The target was an Arm DNA-binding domain-containing protein from Bacteroidota.

Target sequence: MMDTKLSILFYSKTSKQTKDGLTPIYLRITINGERFEQSTQRYVSLKAWSKEGGRAKGNSEEARTINYFLDSLKQKVYDYQQRFCRVCYNYY

Starting minibinder: DEEEEEREEEEVARARREFRRGMRMLYGDGRDSPRAQRQGMRRLNRLFRRLRRLLRRTRSSRVRAKIRALLIFIQVMLQQFIEENQ

A model of the two together, with the target as the first chain:
């Protein structure tokens, strides 16, 4: 299996805060040192975001819903990374 | 060589712009239009196929990493969109 270093980070992009005080949650994927970022299209208040944890704070239903969503995205990234690694080895 | 890598980087930059356009159709300007959403999905699927072909002929490891990230992003965002709109 080819070694590919992939890392995943969720962060709140404060520079894009809305009028309502919500910030978009971004997904950063780093592959072999190259960073790529995209909005997850989900929003969180700045106070409700844990920078260190890369997730929503607390035990509210809102926080649990956000964190479940983030965990689901993370799993999809790993699943598709596995698929693409196999495809990359298979030269048609 | 540096010229070939530059051409490869330009193709990736173009693909990145196409990705952003498809995302706007799903989640931005087109988010309230099923027709626009279908068009965005078709665009992202075409881009995915194009990037797979591009990856096969791309030599630069840096550029290959960028293409792989885009392929992942396309699939993740498409699958997420489908799940949210079931």
């Amino acid at each position: 299996m080819m070694d590919t270093k992939l890392s995943i980070l969720f962060y709140s992009k404060t520079s894009k805060q809305t009028k309502d005080g919500l910030t978009p949650i971004y997904l950063r994927i780093t592959i072999n040192g190259e960073r790529f970022e995209q909005s997850t299209q989900r929003y969180v208040s700045l106070k409700a975001w844990s920078k260190e944890g890369g997730r929503a704070k607390g035990n509210s239903e809102e926080a649990r819903t956000i964190n479940y969503f983030l965990d689901s995205l993370k799993q999809k990234v790993y699943d598709y990374q596995q698929r693409f690694c196999r495809v990359c080895y298979n030269y048609y | 060589d540096e010229e070939e890598e530059e051409r490869e980087e330009e193709e990736v930059a173009r693909a990145r712009r196409e990705f952003r356009r498809g995302m706007r159709m799903l989640y931005g300007d087109g988010r309230d239009s099923p027709r626009a959403q279908r068009q965005g999905m078709r665009r992202l699927n075409r881009l995915f196929r194009r990037l797979r072909r591009l990856l096969r002929r791309t030599r630069s490891s840096r550029v290959r990493a960028k293409i792989r990230a885009l392929l992942i992003f396309i699939q993740v965002m498409l699958q997420q969109f489908i799940e949210e709109n079931q």

All structures and changes in binding described here were computed predictions, not measurements.

The first mutant changed the binder's Gln80 to His, and the modelled interaction became much weaker. On the binder's third helix, Gln80 had rested against the target's Phe69 and Leu73 and hydrogen-bonded to its Lys76. Histidine kept only the Phe69 contact, suggesting that its rigid ring could not reproduce the reach and bonding geometry of the flexible amide.

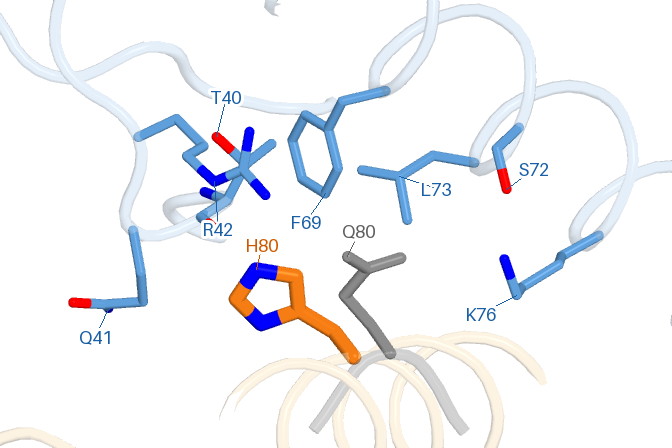
Gln80 to His near target Phe69, Leu73 and Lys76, with the old side chain gray, the new one orange and target residues blue. The close-ups each come from a single predicted structure, whose polar contacts are dashed; the text goes by what most predictions agree on, which may be fewer bonds.

Ser61 to Arg and Arg68 to Leu, made together in the third helix, were predicted to be beneficial, and this mutant became the baseline. Ser61 had no consistent partner, and Arg61 only grazed the target's Asp3 and Asn32. Arg68 had hydrogen-bonded to target Thr4 and lain against Cys88, whereas leucine lightly touched target Met2, Ile31, Phe84 and Cys88. A nonpolar side chain may have suited these hydrophobic surroundings, but neither substitution could be credited alone.

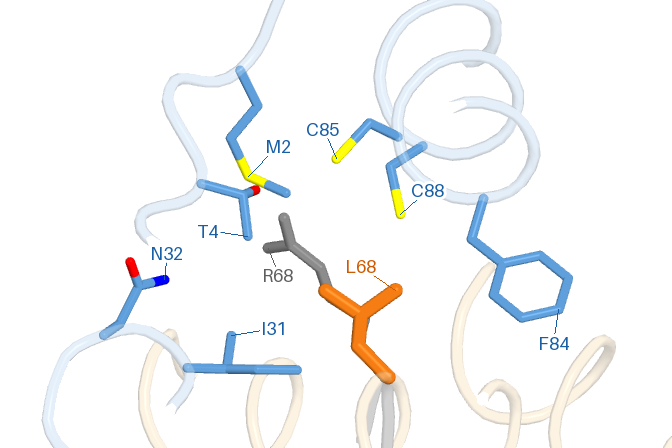
Arg68 to Leu among target Met2, Thr4, Ile31, Phe84 and Cys88.

Changing the binder's Gln75 to Ala was predicted to be neutral, and the baseline stayed. Glutamine had leaned on the target's Tyr80, and alanine met both Tyr80 and Phe84. The amide was apparently dispensable beside these aromatic rings.

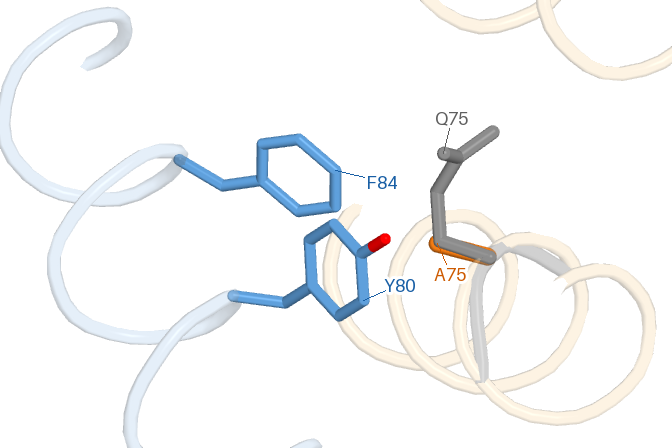
Gln75 to Ala beside target Tyr80 and Phe84.

A mutant combining Ala65 to Thr with Phe73 to Leu left the modelled interaction about as strong, and was not retained. Threonine preserved alanine's contacts with the target's Ile31 and Glu34. Binder Phe73 had spread across target strand residues Leu27, Ile29, Phe36, Glu37 and Gln38, while leucine reached only Ile29. Closer packing by binder Leu68 and Gln75 may have offset that loss.

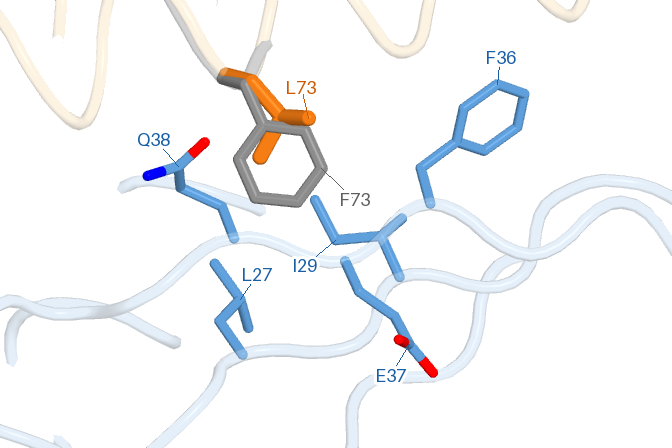
Phe73 to Leu against target Leu27, Ile29, Phe36, Glu37 and Gln38.

In the binder's second helix, Leu55 to Tyr was predicted to be neutral and was set aside. The larger ring turned a glancing contact with the target's Cys88 into a firmer one, without evident benefit.

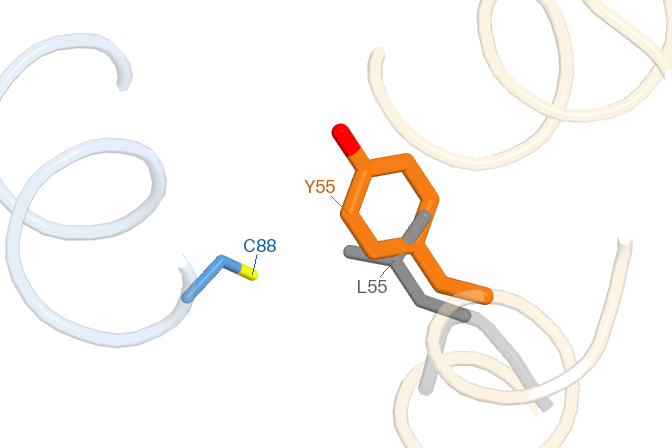
Leu55 to Tyr next to target Cys88.

With Glu83 to Trp, near the end of the third helix, the modelled interaction got weaker. Glutamate had formed a salt bridge with the target's Lys76, while tryptophan found no lasting partner. Binder Gln79 also lost its contact with that lysine. Removing the charge pair was the likely cost.

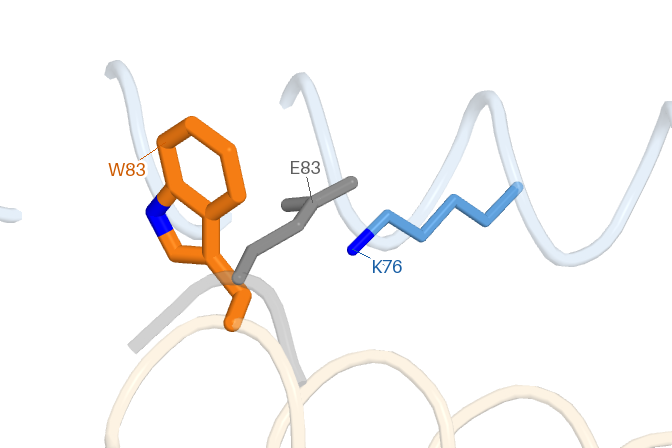
Glu83 to Trp near target Lys76.

Replacing Phe19 with Trp in the binder's first helix was predicted to be deleterious. Both rings lay against the target's Gln38, and binder Leu68, Leu70 and Met77 even gained contacts, so the contacts did not explain the result.

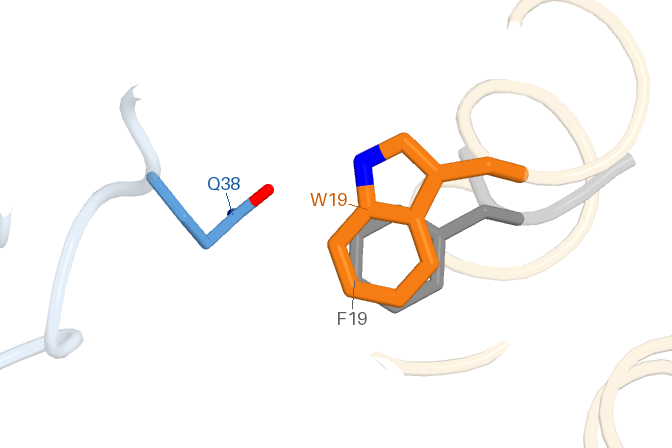
Phe19 to Trp beside target Gln38.

Arg64 to Ile, in the third helix, made little difference to predicted binding, and the baseline stood. Arginine had only brushed the target's Met2, Cys88 and Tyr92, and isoleucine made no regular contact. A backbone hydrogen bond appeared between binder Leu55 and target Tyr92, but position 64 itself seemed peripheral.

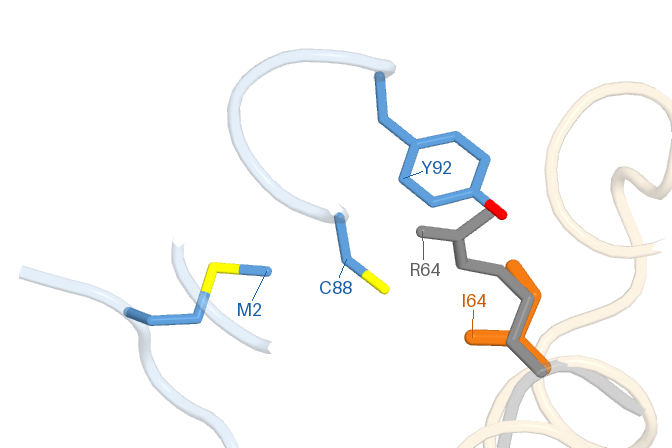
Arg64 to Ile near target Met2, Cys88 and Tyr92.

The binder substitution Gln79 to Arg was predicted to be neutral and was not kept. Glutamine had touched the target's Lys76 and hydrogen-bonded to its Tyr80. Arginine lay against both, but lost the hydrogen bond and brought a positive charge close to the lysine. The salt bridge from binder Arg62 to target Glu34 also disappeared. The added packing may have balanced these drawbacks.

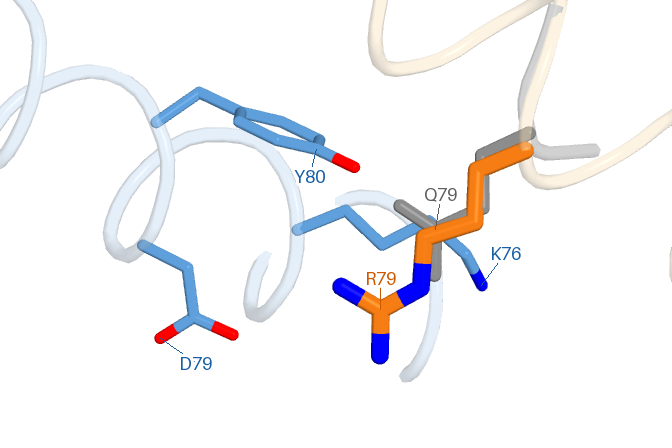
Gln79 to Arg near target Lys76, Asp79 and Tyr80.

When the binder's Leu68 was changed to Val, the modelled interaction weakened. Valine settled against the target's Ile31 but gave up leucine's light contacts with Met2, Phe84 and Cys88. Binder Arg62 lost its salt bridge to target Glu34, and Ala65 its contact with the same residue. Valine may have been too short to span the site, and its beta-branched side chain is less suited to a helix.

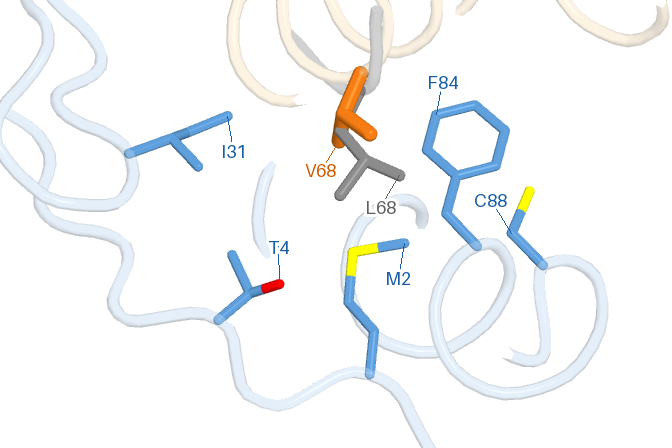
Leu68 to Val among target Met2, Ile31, Phe84 and Cys88.

Tyr27 to Val in the first helix, paired with Arg62 to Tyr in the third, was predicted to be strongly deleterious. Valine still touched the target's Gln41, as tyrosine had. At position 62, both the packing and the salt bridge with target Glu34 vanished. The lost charge pair was a plausible cause, though this mutant could not separate the two substitutions.

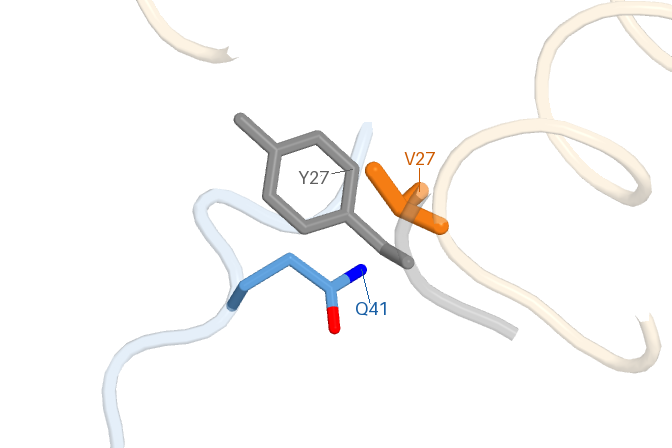
Tyr27 to Val beside target Gln41.

The binder's Gln80 to Trp gave a weaker modelled interaction. Tryptophan lay against the target's Thr40, Phe69 and Leu73, but the hydrogen bond to Lys76 was gone and the binder shifted on the target. Its first helix gained contacts with target Glu34 and Phe36, while binder Phe19 left Gln38 and Arg62 lost its salt bridge. Histidine had forfeited the same hydrogen bond, which suggested that it mattered more than hydrophobic bulk here.

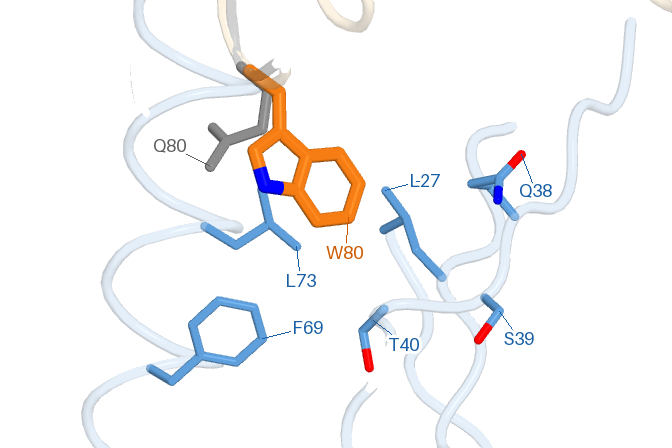
Gln80 to Trp near target Thr40, Phe69 and Leu73, with the old binder laid onto the new pose.

Made on its own, Arg62 to Tyr was predicted to be deleterious. The uncharged ring only skimmed the target's Glu34, supporting a role for arginine's salt bridge. The double mutant had fared worse still, so Tyr27 to Val probably added a cost, at least in that combination.

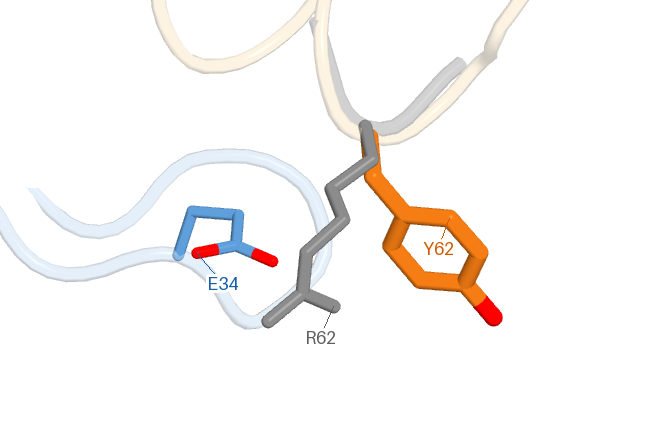
Arg62 to Tyr beside target Glu34.

Changing the binder's Gln79 to Asp strengthened the modelled interaction, and the mutant became the new baseline. Aspartate kept the contact with the target's Lys76 and the hydrogen bond to Tyr80, and also lay against that tyrosine. A negative charge near the lysine may have helped, although no salt bridge formed and arginine had been tolerated here. Contacts around target Phe36 changed too, with binder Phe19, Arg20 and Leu70 taking over from Lys66 and Ala69.

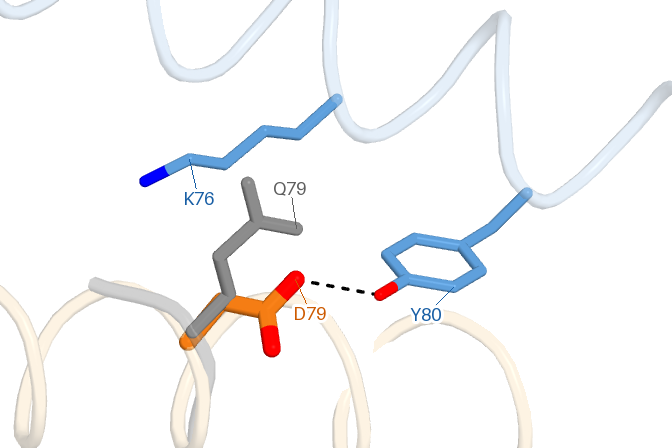
Gln79 to Asp beside target Lys76 and Tyr80.

In the first helix, Arg16 to Gln weakened the modelled interaction. Arginine had rested on the target's Phe36, which the shorter glutamine hardly reached. Binder Phe19 and Arg20 also left that ring, while Lys66 and Ala69 returned to it. Arginine's length and positive charge, both suited to an aromatic face, may have helped hold the first helix there.

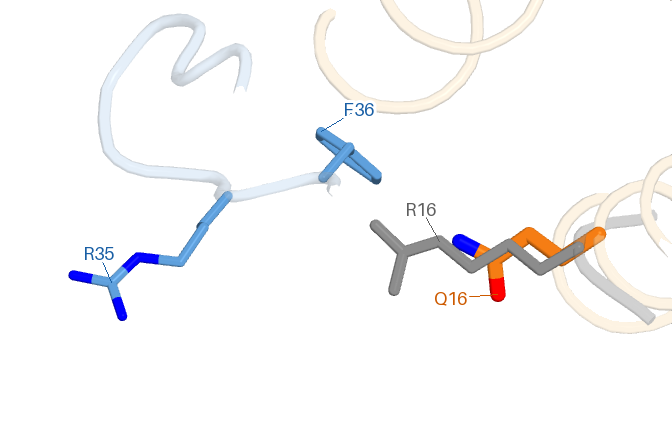
Arg16 to Gln near target Arg35 and Phe36.

Ala69 to Ile, in the third helix, was predicted to be beneficial and was carried forward. Alanine had made only faint contact with the target's Ile31 and Phe36. Isoleucine fitted against target Ile29, Ile31, Glu34, Arg35 and Phe36, and binder Arg16 gained a hydrogen bond to the Arg35 backbone. The larger nonpolar side chain probably filled space left empty over the target's strands.

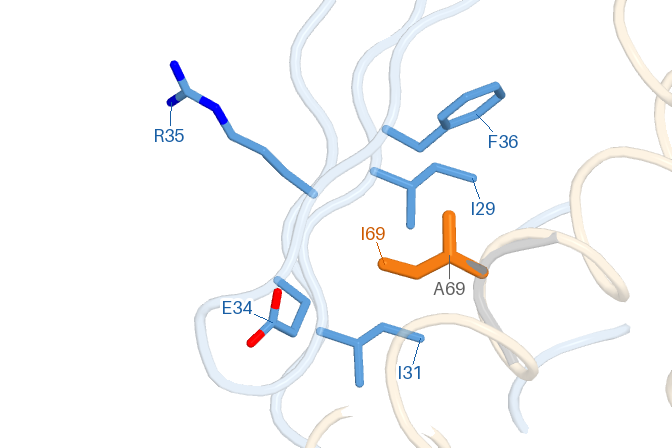
Ala69 to Ile against target Ile29, Ile31, Glu34, Arg35 and Phe36.

That mutant was the best design overall, with a confidently modelled interface and far stronger predicted binding than the start. It carried Ser61 to Arg, Arg68 to Leu, Ala69 to Ile and Gln79 to Asp.

Final sequence: DEEEEEREEEEVARARREFRRGMRMLYGDGRDSPRAQRQGMRRLNRLFRRLRRLLRRTRSRRVRAKILILLIFIQVMLDQFIEENQ

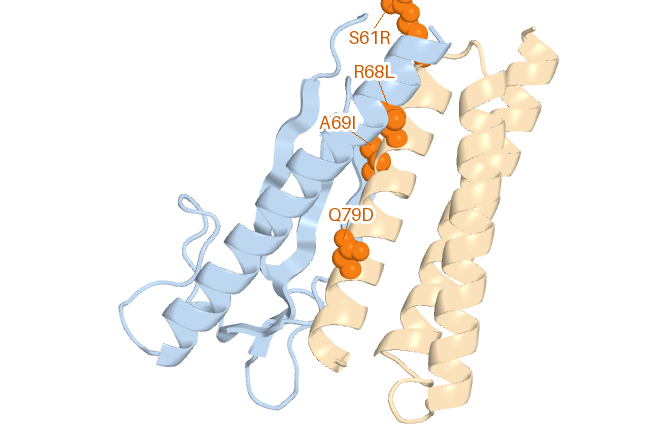
The final complex, with the target pale blue, the binder pale orange and the substituted side chains as orange spheres.

The predictions favored a binder whose third helix laid nonpolar side chains between the target's strands and helix. Ile69 covered target Ile29, Ile31 and Phe36, and the binder's Phe73, Ile72 and Val76 continued that surface toward target Leu27, Val77, Tyr80 and Phe84, although the last two were never varied. Leucine was preferred to valine at binder position 68. From the first helix, Arg16 and Phe19 at target Phe36 fared better than glutamine and tryptophan, respectively.

Around this core, the predictions favored complementary polar groups: binder Arg62 for target Glu34, and Asp79, Gln80 and Glu83 around target Lys76, with Asp79 also bonding to Tyr80. Binder Glu84 paired with target Arg42 but went untested. Binder positions 55, 64 and 75 tolerated the substitutions tried. The clearest thing to avoid was an aromatic ring in place of the salt bridge or hydrogen bond at binder position 62, 80 or 83, which weakened predicted binding every time.